# Reshaping a minibinder against the bacteriophage N4 receptor

We start with a 79-residue minibinder built around three helices, for which the calculation finds no convincing position on the target. That target is the outer membrane subunit of the bacteriophage N4 receptor from Escherichia coli, possibly just one domain of it.

Target sequence: MKENNLNRVIGWSGLLLTSLLSTSALADNIGTSAEELGLSDYRHFVIYPRLDKALKAQKNNDEATAIREFEYIHQQVPDNIPLTLYLAEAYRHFGHDDRARLLLEDQLKRHPGDARLERSLAAIPVEVKSVTTVEELLAQQKACDAAPTLRCRSEVGQNALRLAQLPVARAQLNDATFAASPEGKNAANRSAATGNLPETMVPGRYAIQ

Starting design: SDDDEELSDPELQRRMAEKWEELMRKLRELGAQGDPTEEEFERIFENFVSEVMTELKEDFPPELKDVLRRRLWRKLMEQ

The two are predicted to dock like this:
């Protein structure tokens, strides 16, 4: 009894570090609580192997596997909010904010007022209509600079790339909060995919260079 | 109700529930004998996992299998 309390404070810390590094943290996470996920014991055996596979795939940036497995789980238990949030986060992780938003909106119809769903949805940029001119883009950028949000930075960046205004898209990444966010990292990846182009995309300039 | 927690495939859910109930029955019988051995438990548990993997056509991760083994063994010994 008394020795156990001392071991808990000192010895357990050292043993836990070794065990967590050598055994899977996924096993500890899965073992936390079926009650927190709202699953019965037999559903553990259907869901957890695939959840483990999905989480490992996401960690390794294997989008095809992660999304397939998270979608399977959602199809099997479509009203489970924690598992829905796993799928929504996976969509965001891989740059599918539109799919994450649709998923959470559909789930809020089934669970009106759920605070977890509402917070997750509020974190995802609302899909906006395209701006069609550079003048509209620059006005959008000015409005965003005056009142920055993750949403408006993502919108300006996406419209900038569509309008071939790479300097405007890159400028959104000067906002450190956006650049560190999942949205900003996805925006950086999209900008890098087109970033071998000049900062201005005028046809004659490419021919000279 | 528990309907929100049910699998959307009702036949899969029924088959999995049957496997679970059979496992629970075997564990209750093992506990009722007194002095259950780890070998007897392991045989019952491995058979259940094998049936689940066949039904789901999925590998069962060893780390998750170990967690579930320990939880079921604990439940058996607490009875």
């Amino acid at each position: 009894m008394k020795e156990n309390n001392l071991n808990r404070v000192i010895g357990w810390s050292g043993l836990l570090l070794t065990s967590l590094l050598s055994t899977s943290a996924l096993a500890d996470n899965i073992g936390t609580s079926a009650e927190e996920l709202g699953l019965s014991d037999y559903r553990h055996f259907v869901i957890y192997p695939r959840l483990d596979k999905a989480l490992k795939a996401q960690k390794n940036n294997d989008e095809a596997t992660a999304i397939r497995e998270f979608e399977y789980i959602h199809q099997q238990v479509p009203d489970n909010i924690p598992l829905t949030l796993y799928l929504a986060e996976a969509y965001r992780h891989f740059g599918h904010d539109d799919r994450a938003r649709l998923l959470l909106e559909d789930q809020l119809k089934r669970h009106p007022g759920d605070a977890r769903l509402e917070r997750s949805l509020a974190a995802i940029p609302v899909e906006v209509k395209s701006v069609t001119t550079v003048e509209e883009l620059l006005a959008q950028q000015k409005a965003c600079d005056a009142a920055p949000t993750l949403r408006c930075r993502s919108e300006v960046g996406q419209n900038a790339l569509r309008l071939a205004q790479l300097p405007v898209a890159r400028a959104q990444l000067n906002d450190a909060t956006f650049a560190a966010s999942p949205e900003g990292k996805n925006a950086a990846n999209r900008s890098a995919a087109t970033g071998n182009l000049p900062e201005t995309m005028v046809p004659g300039r490419y021919a000279i260079q | 109700s528990d309907d929100d927690e049910e699998l959307s495939d009702p036949e899969l859910q029924r088959r999995m529930a049957e496997k679970w109930e059979e496992l629970m029955r075997k564990l209750r019988e093992l506990g009722a004998q007194g002095d259950p051995t780890e070998e007897e438990f392991e045989r019952i548990f491995e058979n259940f996992v094998s049936e689940v993997m066949t039904e789901l056509k999925e590998d069962f991760p060893p780390e998750l299998k170990d967690v579930l083994r320990r939880r079921l063994w604990r439940k058996l010994m607490e009875q």

Every structure and verdict here comes from prediction, and none has been measured. Each design mutates the binder and is compared with the parent sequence, meaning the best one so far.

## 1. Leu7Val and Arg71Glu

What happens if Leu7Val shortens a loop side chain while Arg71Glu reverses a charge in helix 3? The calculation disfavors the pair. Neither version docks reliably, so there are no contacts to explain why.

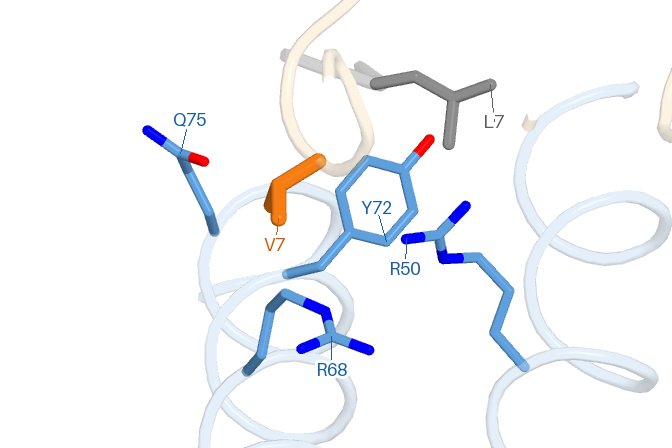
Leu7Val near target Arg50, Arg68, Tyr72 and Gln75, with the old side chain gray, the new one orange and target residues blue. Throughout, dashed lines are the polar contacts of just the one model drawn; the text counts only contacts that most of the models share.

## 2. Glu6Asp

How about Glu6Asp, which keeps a loop's negative charge on a shorter side chain? This is disfavored, and the binder still has no settled position from which to read a cause.

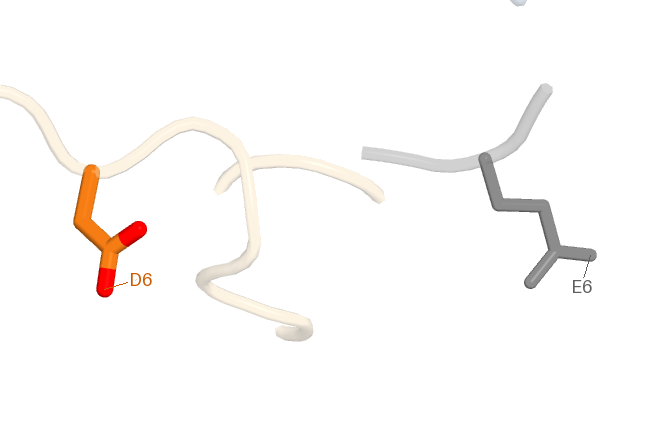
Glu6Asp, with no target residue close enough to draw.

## 3. Glu58Lys and Val67Leu

Suppose Glu58Lys flips a loop charge and Val67Leu enlarges a side chain in helix 3: what follows? The design is disfavored. Its placement remains uncertain, and the two effects cannot be separated.

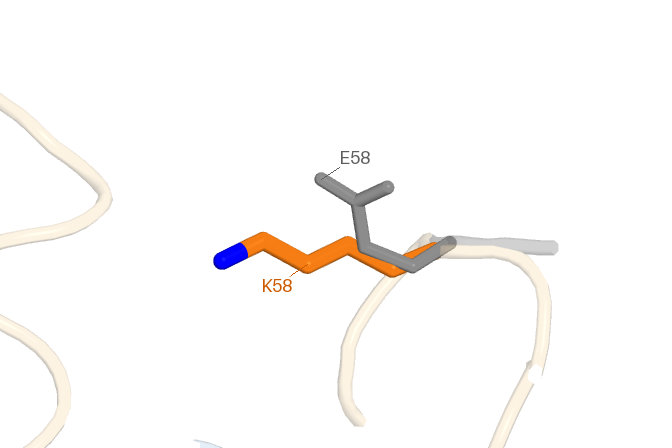
Glu58Lys, with no target residue within drawing range.

## 4. Pro61Gln

What does Pro61Gln do, trading a rigid loop residue for a flexible, polar one? The calculation disfavors it. Again no dependable interface offers a reason, and the starting design remains the parent sequence.

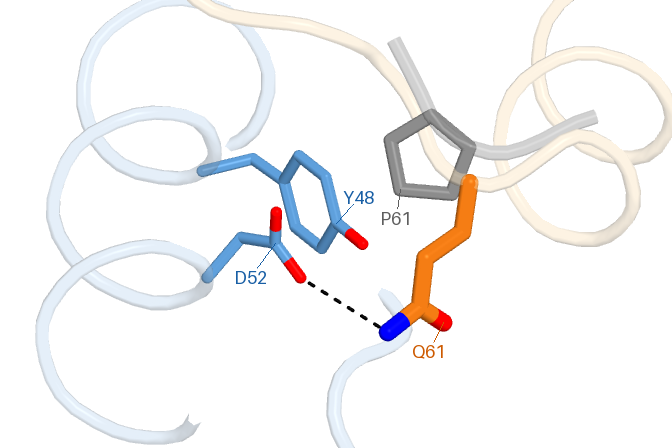
Pro61Gln beside target Tyr48 and Asp52.

## 5. Met16Lys

What of Met16Lys, which gives a long, nonpolar position in helix 1 a charged tip? It is strongly favored and becomes the parent sequence.

The binder now has a credible position, with Lys16 against Phe45 on a target helix. Plausibly, lysine's hydrocarbon stem covers the ring while its amine stays in water, a combination methionine cannot offer.

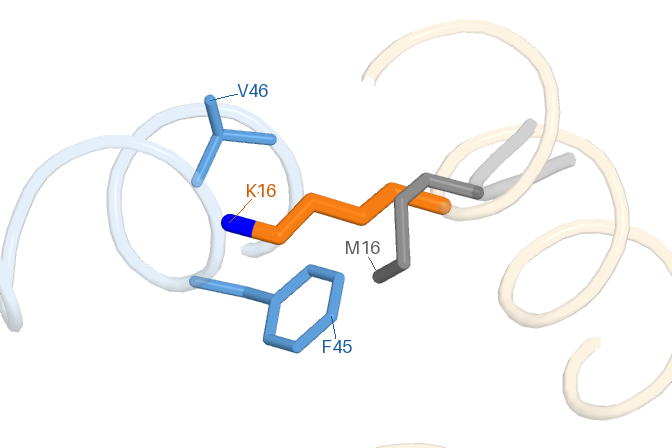
Met16Lys beside target Phe45 and Val46.

## 6. Arg71Glu

In the new parent sequence, Arg71 lies against target Asp41 and forms a salt bridge with it. How does Arg71Glu fare alone? The calculation strongly disfavors it, and the docking becomes unreliable. The likely reason is that attraction to Asp41 turns into repulsion.

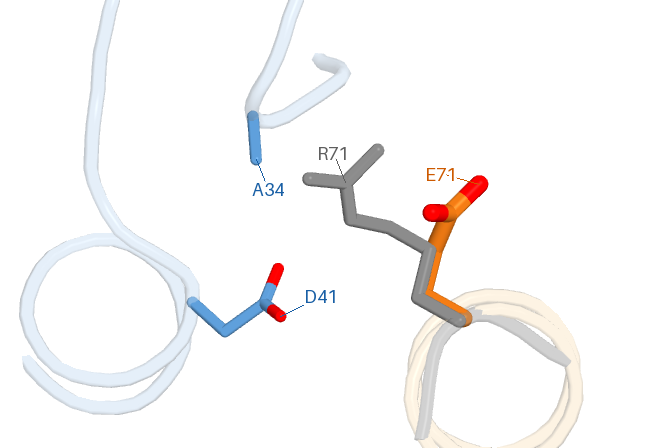
Arg71Glu near target Ala34 and Asp41.

## 7. Phe48Ile

Binder Phe48, in helix 2, rests on target Phe45. What comes of Phe48Ile, still hydrophobic but without the ring? It is heavily disfavored, leaving no trustworthy placement. A smaller, branched side chain probably cannot reproduce the fit between two aromatic rings.

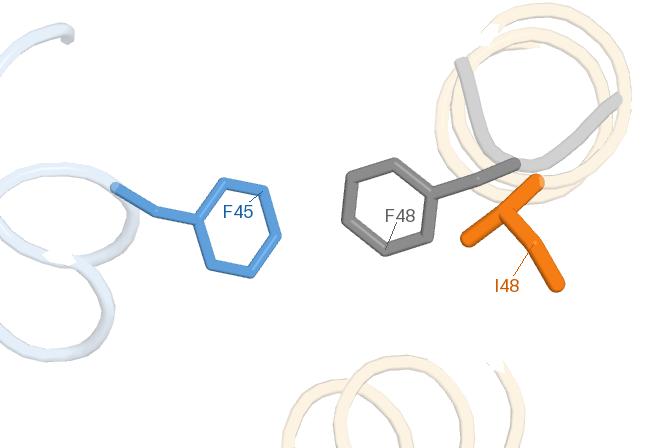
Phe48Ile next to target Phe45.

## 8. Lys16Phe

Lys16 also meets target Phe45, so what happens when Lys16Phe puts a ring there? The design is strongly disfavored and loses its defined position. Since neither methionine nor phenylalanine yields one, hydrophobicity alone seems insufficient here, and lysine's charge may matter.

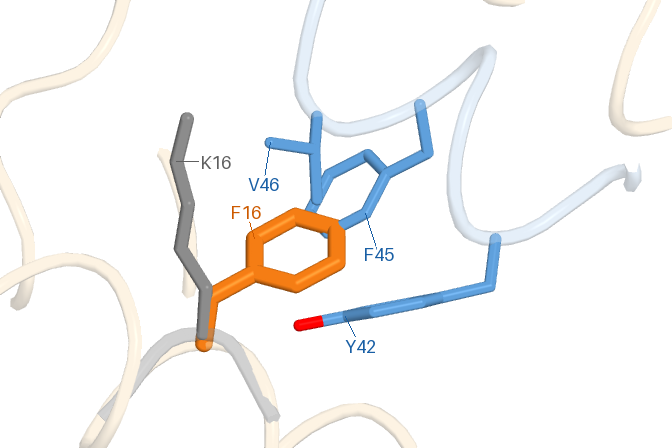
Lys16Phe among target Tyr42, Phe45 and Val46.

## 9. Arg71Trp and Lys75Gly

Arg71 and Lys75, a turn apart in helix 3, both form salt bridges with target Asp41. What do Arg71Trp and Lys75Gly do together? They are disfavored by a wide margin, with no clear docking. Losing both positive charges is a likely cause, though tryptophan's bulk or glycine's tendency to loosen helices could contribute.

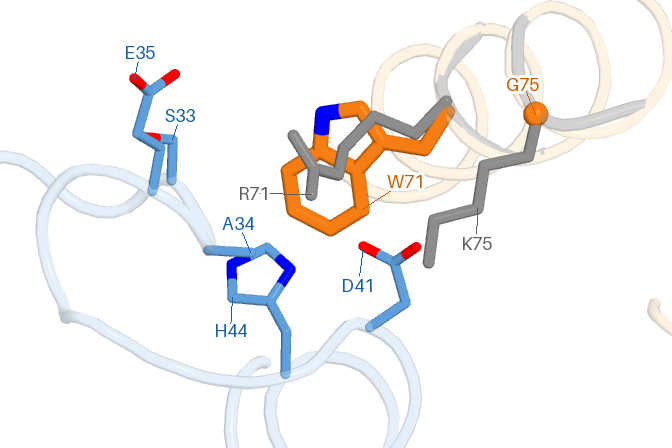
Arg71Trp and Lys75Gly near target Ser33, Ala34, Glu35, Asp41 and His44.

## 10. Trp20Ser and Glu63Leu

Trp20 in helix 1 spans target Asp41, Tyr42 and Phe45, while Glu63 in helix 3 grazes target Tyr48. Where do Trp20Ser and Glu63Leu take us? To a strongly disfavored design that the calculation cannot place with confidence. Serine presumably leaves tryptophan's broad footprint uncovered, but neither mutation is tested alone.

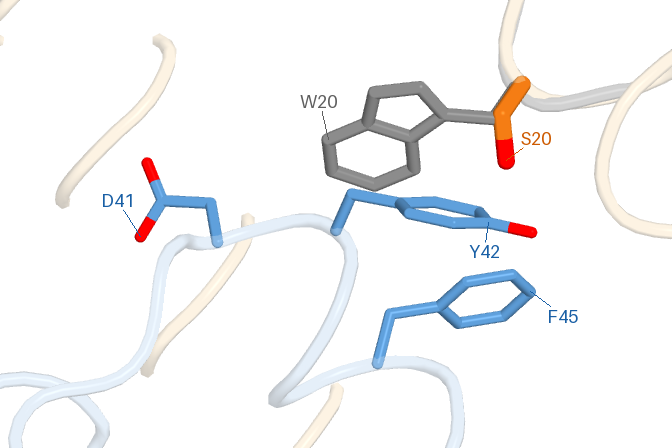
Trp20Ser facing target Asp41, Tyr42 and Phe45.

## 11. Lys65Glu

Lys65, in helix 3, makes no consistent contact with the target. What should we expect from Lys65Glu? The calculation strongly disfavors it, and the placement becomes uncertain. Direct contacts do not explain this; the charge reversal might disturb the binder's own fold or its approach to an acidic patch.

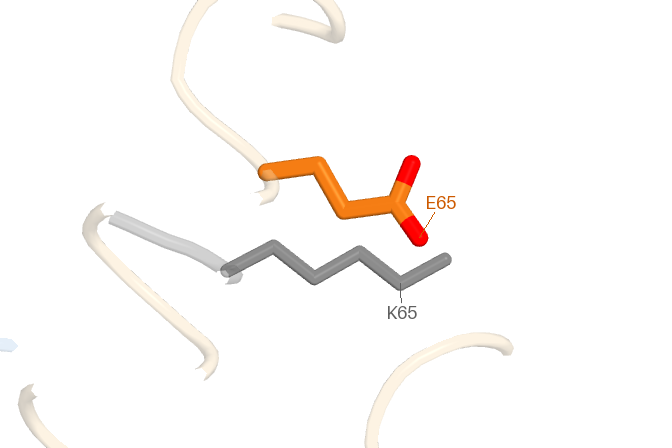
Lys65Glu, with no target residue near enough to show.

## 12. Trp20Arg and Leu72Lys

Trp20 covers target Asp41, Tyr42 and Phe45, and binder Leu72 in helix 3 just brushes that aspartate. What if Trp20Arg and Leu72Lys make both positions positive? The pair is strongly disfavored and has no reliable docking. Any attraction to Asp41 apparently fails to repay the lost hydrophobic packing, although either mutation could be responsible.

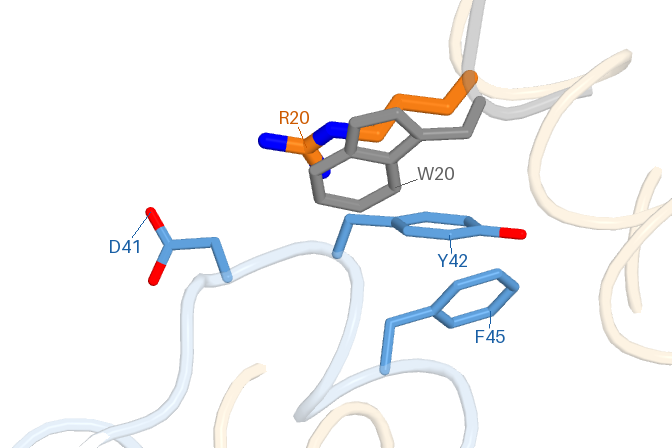
Trp20Arg beside target Asp41, Tyr42 and Phe45.

## 13. Leu68Ile

Leu68, in helix 3, presses on target Phe45. How does Leu68Ile, a swap between isomers, compare? It is disfavored.

The binder stays docked, but Ile68 only skims target Asp41, His44 and Phe45. Binder Arg71 gains contact with target Glu35, while binder Asp9 and Gln13 lose, respectively, packing and a hydrogen bond with target Tyr72. Branching nearer the backbone probably spoils the fit on Phe45.

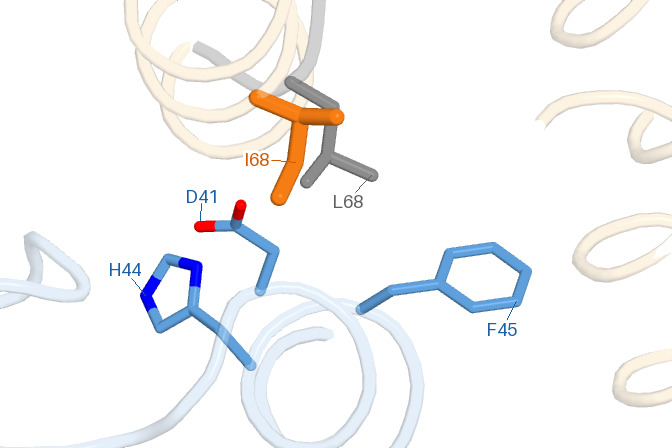
Leu68Ile near target Asp41, His44 and Phe45.

## 14. Ala17Ile and Leu64Gln

Ala17 in helix 1 lightly touches target Tyr42, and Leu64 in helix 3 nestles among target His44, Phe45, Tyr48 and Pro49. What results from Ala17Ile with Leu64Gln? The calculation strongly disfavors them and no longer settles on a position. A polar amide likely suits that largely nonpolar hollow poorly, though Ile17 may share the blame.

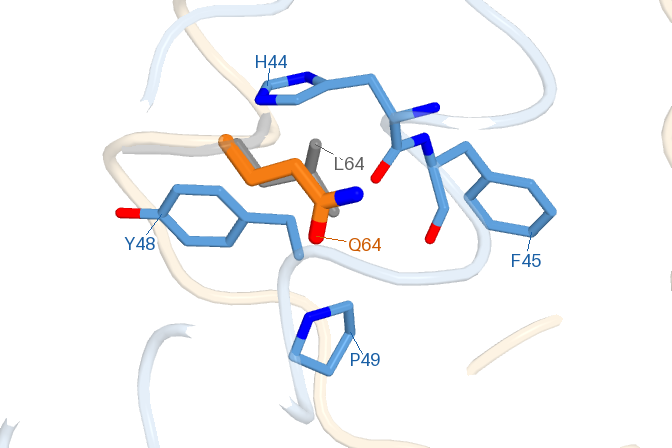
Leu64Gln among target His44, Phe45, Tyr48 and Pro49.

## 15. Ala17Lys and Val67Phe

Ala17 has that light contact with target Tyr42, and Val67 in helix 3 scarcely reaches target His44. What results from Ala17Lys with Val67Phe? The calculation favors them, and both join Lys16 in the parent sequence.

Lys17 now lies against Tyr42, and Phe67 spreads over target Thr32, Ser33, His44 and Tyr48. Target Glu35 gains packing from binder Arg71 and a salt bridge from binder Arg74, although binder Asp59 comes near the like charge of target Asp52. The larger side chains seem to fill unused space, but neither can be credited alone.

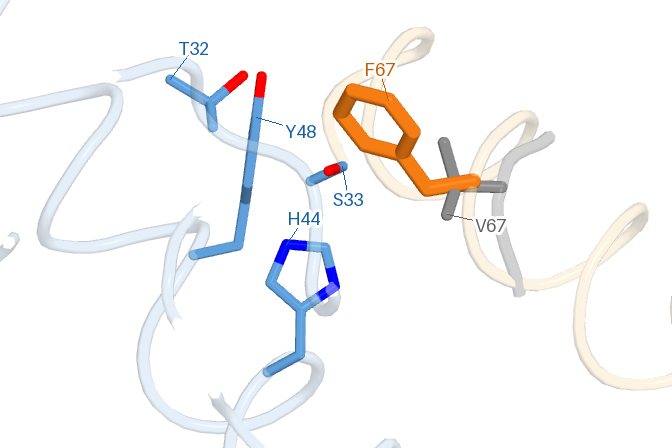
Val67Phe beside target Thr32, Ser33, His44 and Tyr48.

## 16. Lys16Ile and Leu68Thr

Lys16 and Leu68 both lean on target Phe45. How do Lys16Ile and Leu68Thr fare? They are strongly disfavored.

Both replacements only graze the ring. Binder Pro61 loses its packing on target Tyr48 and Asp52, and binder Asp59 moves away from the latter. As with Leu68Ile, side chains that branch near the backbone appear to reach Phe45 poorly, though here the effects are mixed.

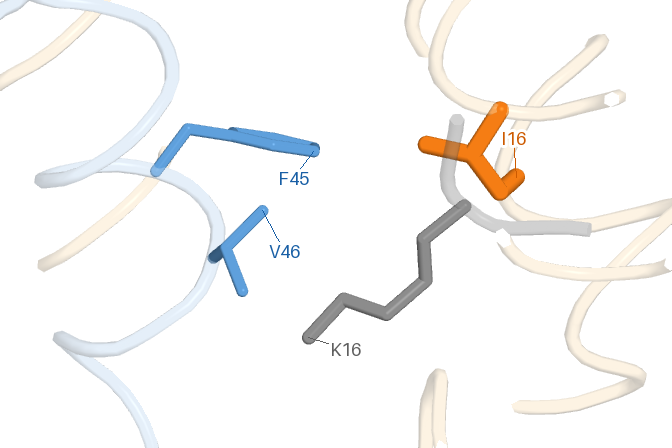
Lys16Ile near target Phe45 and Val46.

## 17. Phe48His and Leu64Ile

Binder Phe48 sits on target Phe45, and Leu64 contacts that ring along with target His44, Tyr48 and Pro49. What about Phe48His with Leu64Ile? The calculation disfavors this heavily and finds no secure placement. A more polar ring, altered branching or both may disrupt the packing around Phe45.

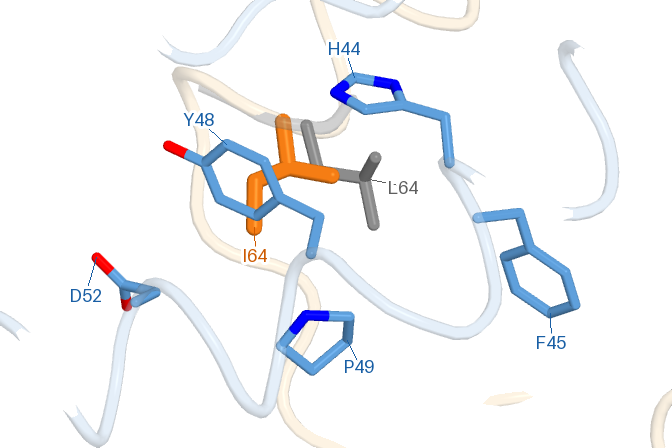
Leu64Ile among target His44, Phe45, Tyr48, Pro49 and Asp52.

## What does this target want?

Design 15 is the best overall. It carries Met16Lys, Ala17Lys and Val67Phe, is strongly favored over the start, and has a confidently predicted interface.

Final design: SDDDEELSDPELQRRKKEKWEELMRKLRELGAQGDPTEEEFERIFENFVSEVMTELKEDFPPELKDFLRRRLWRKLMEQ

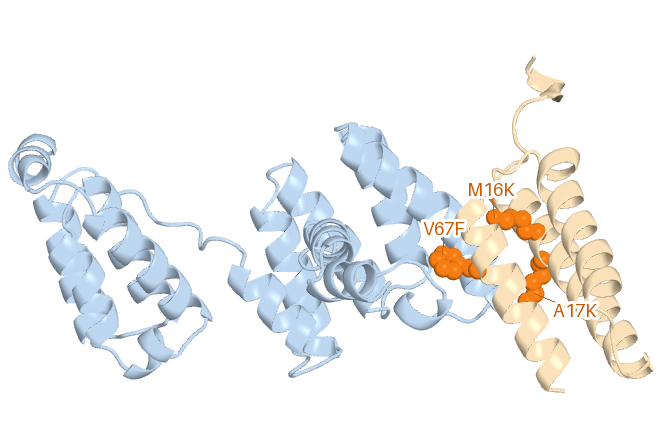
The final complex, with the target pale blue, the binder pale orange and the side chains changed from the start as orange spheres.

The predictions favor a close-fitting enclosure for target Phe45, made by binder Lys16, Trp20, Phe48, Val52, Phe60, Leu64 and Leu68. Single mutations support lysine at 16, phenylalanine at 48 and leucine at 68. Paired mutations suggest, less directly, a broad aromatic at 20 and leucine at 64.

Around this core, they favor the combination of a long Lys17 on target Tyr42 and an aromatic Phe67 across target Thr32, Ser33, His44 and Tyr48. They also favor positive charge on helix 3, where binder Arg71, Arg74 and Lys75 pair with target Glu35 and Asp41, with the clearest evidence for Arg71.

The predictions argue against acidic residues at binder positions 71 and 65, even though the latter makes no steady contact. They likewise discourage a purely hydrophobic residue at 16, and smaller, more polar or beta-branched replacements for the hydrophobic side chains surrounding target Phe45.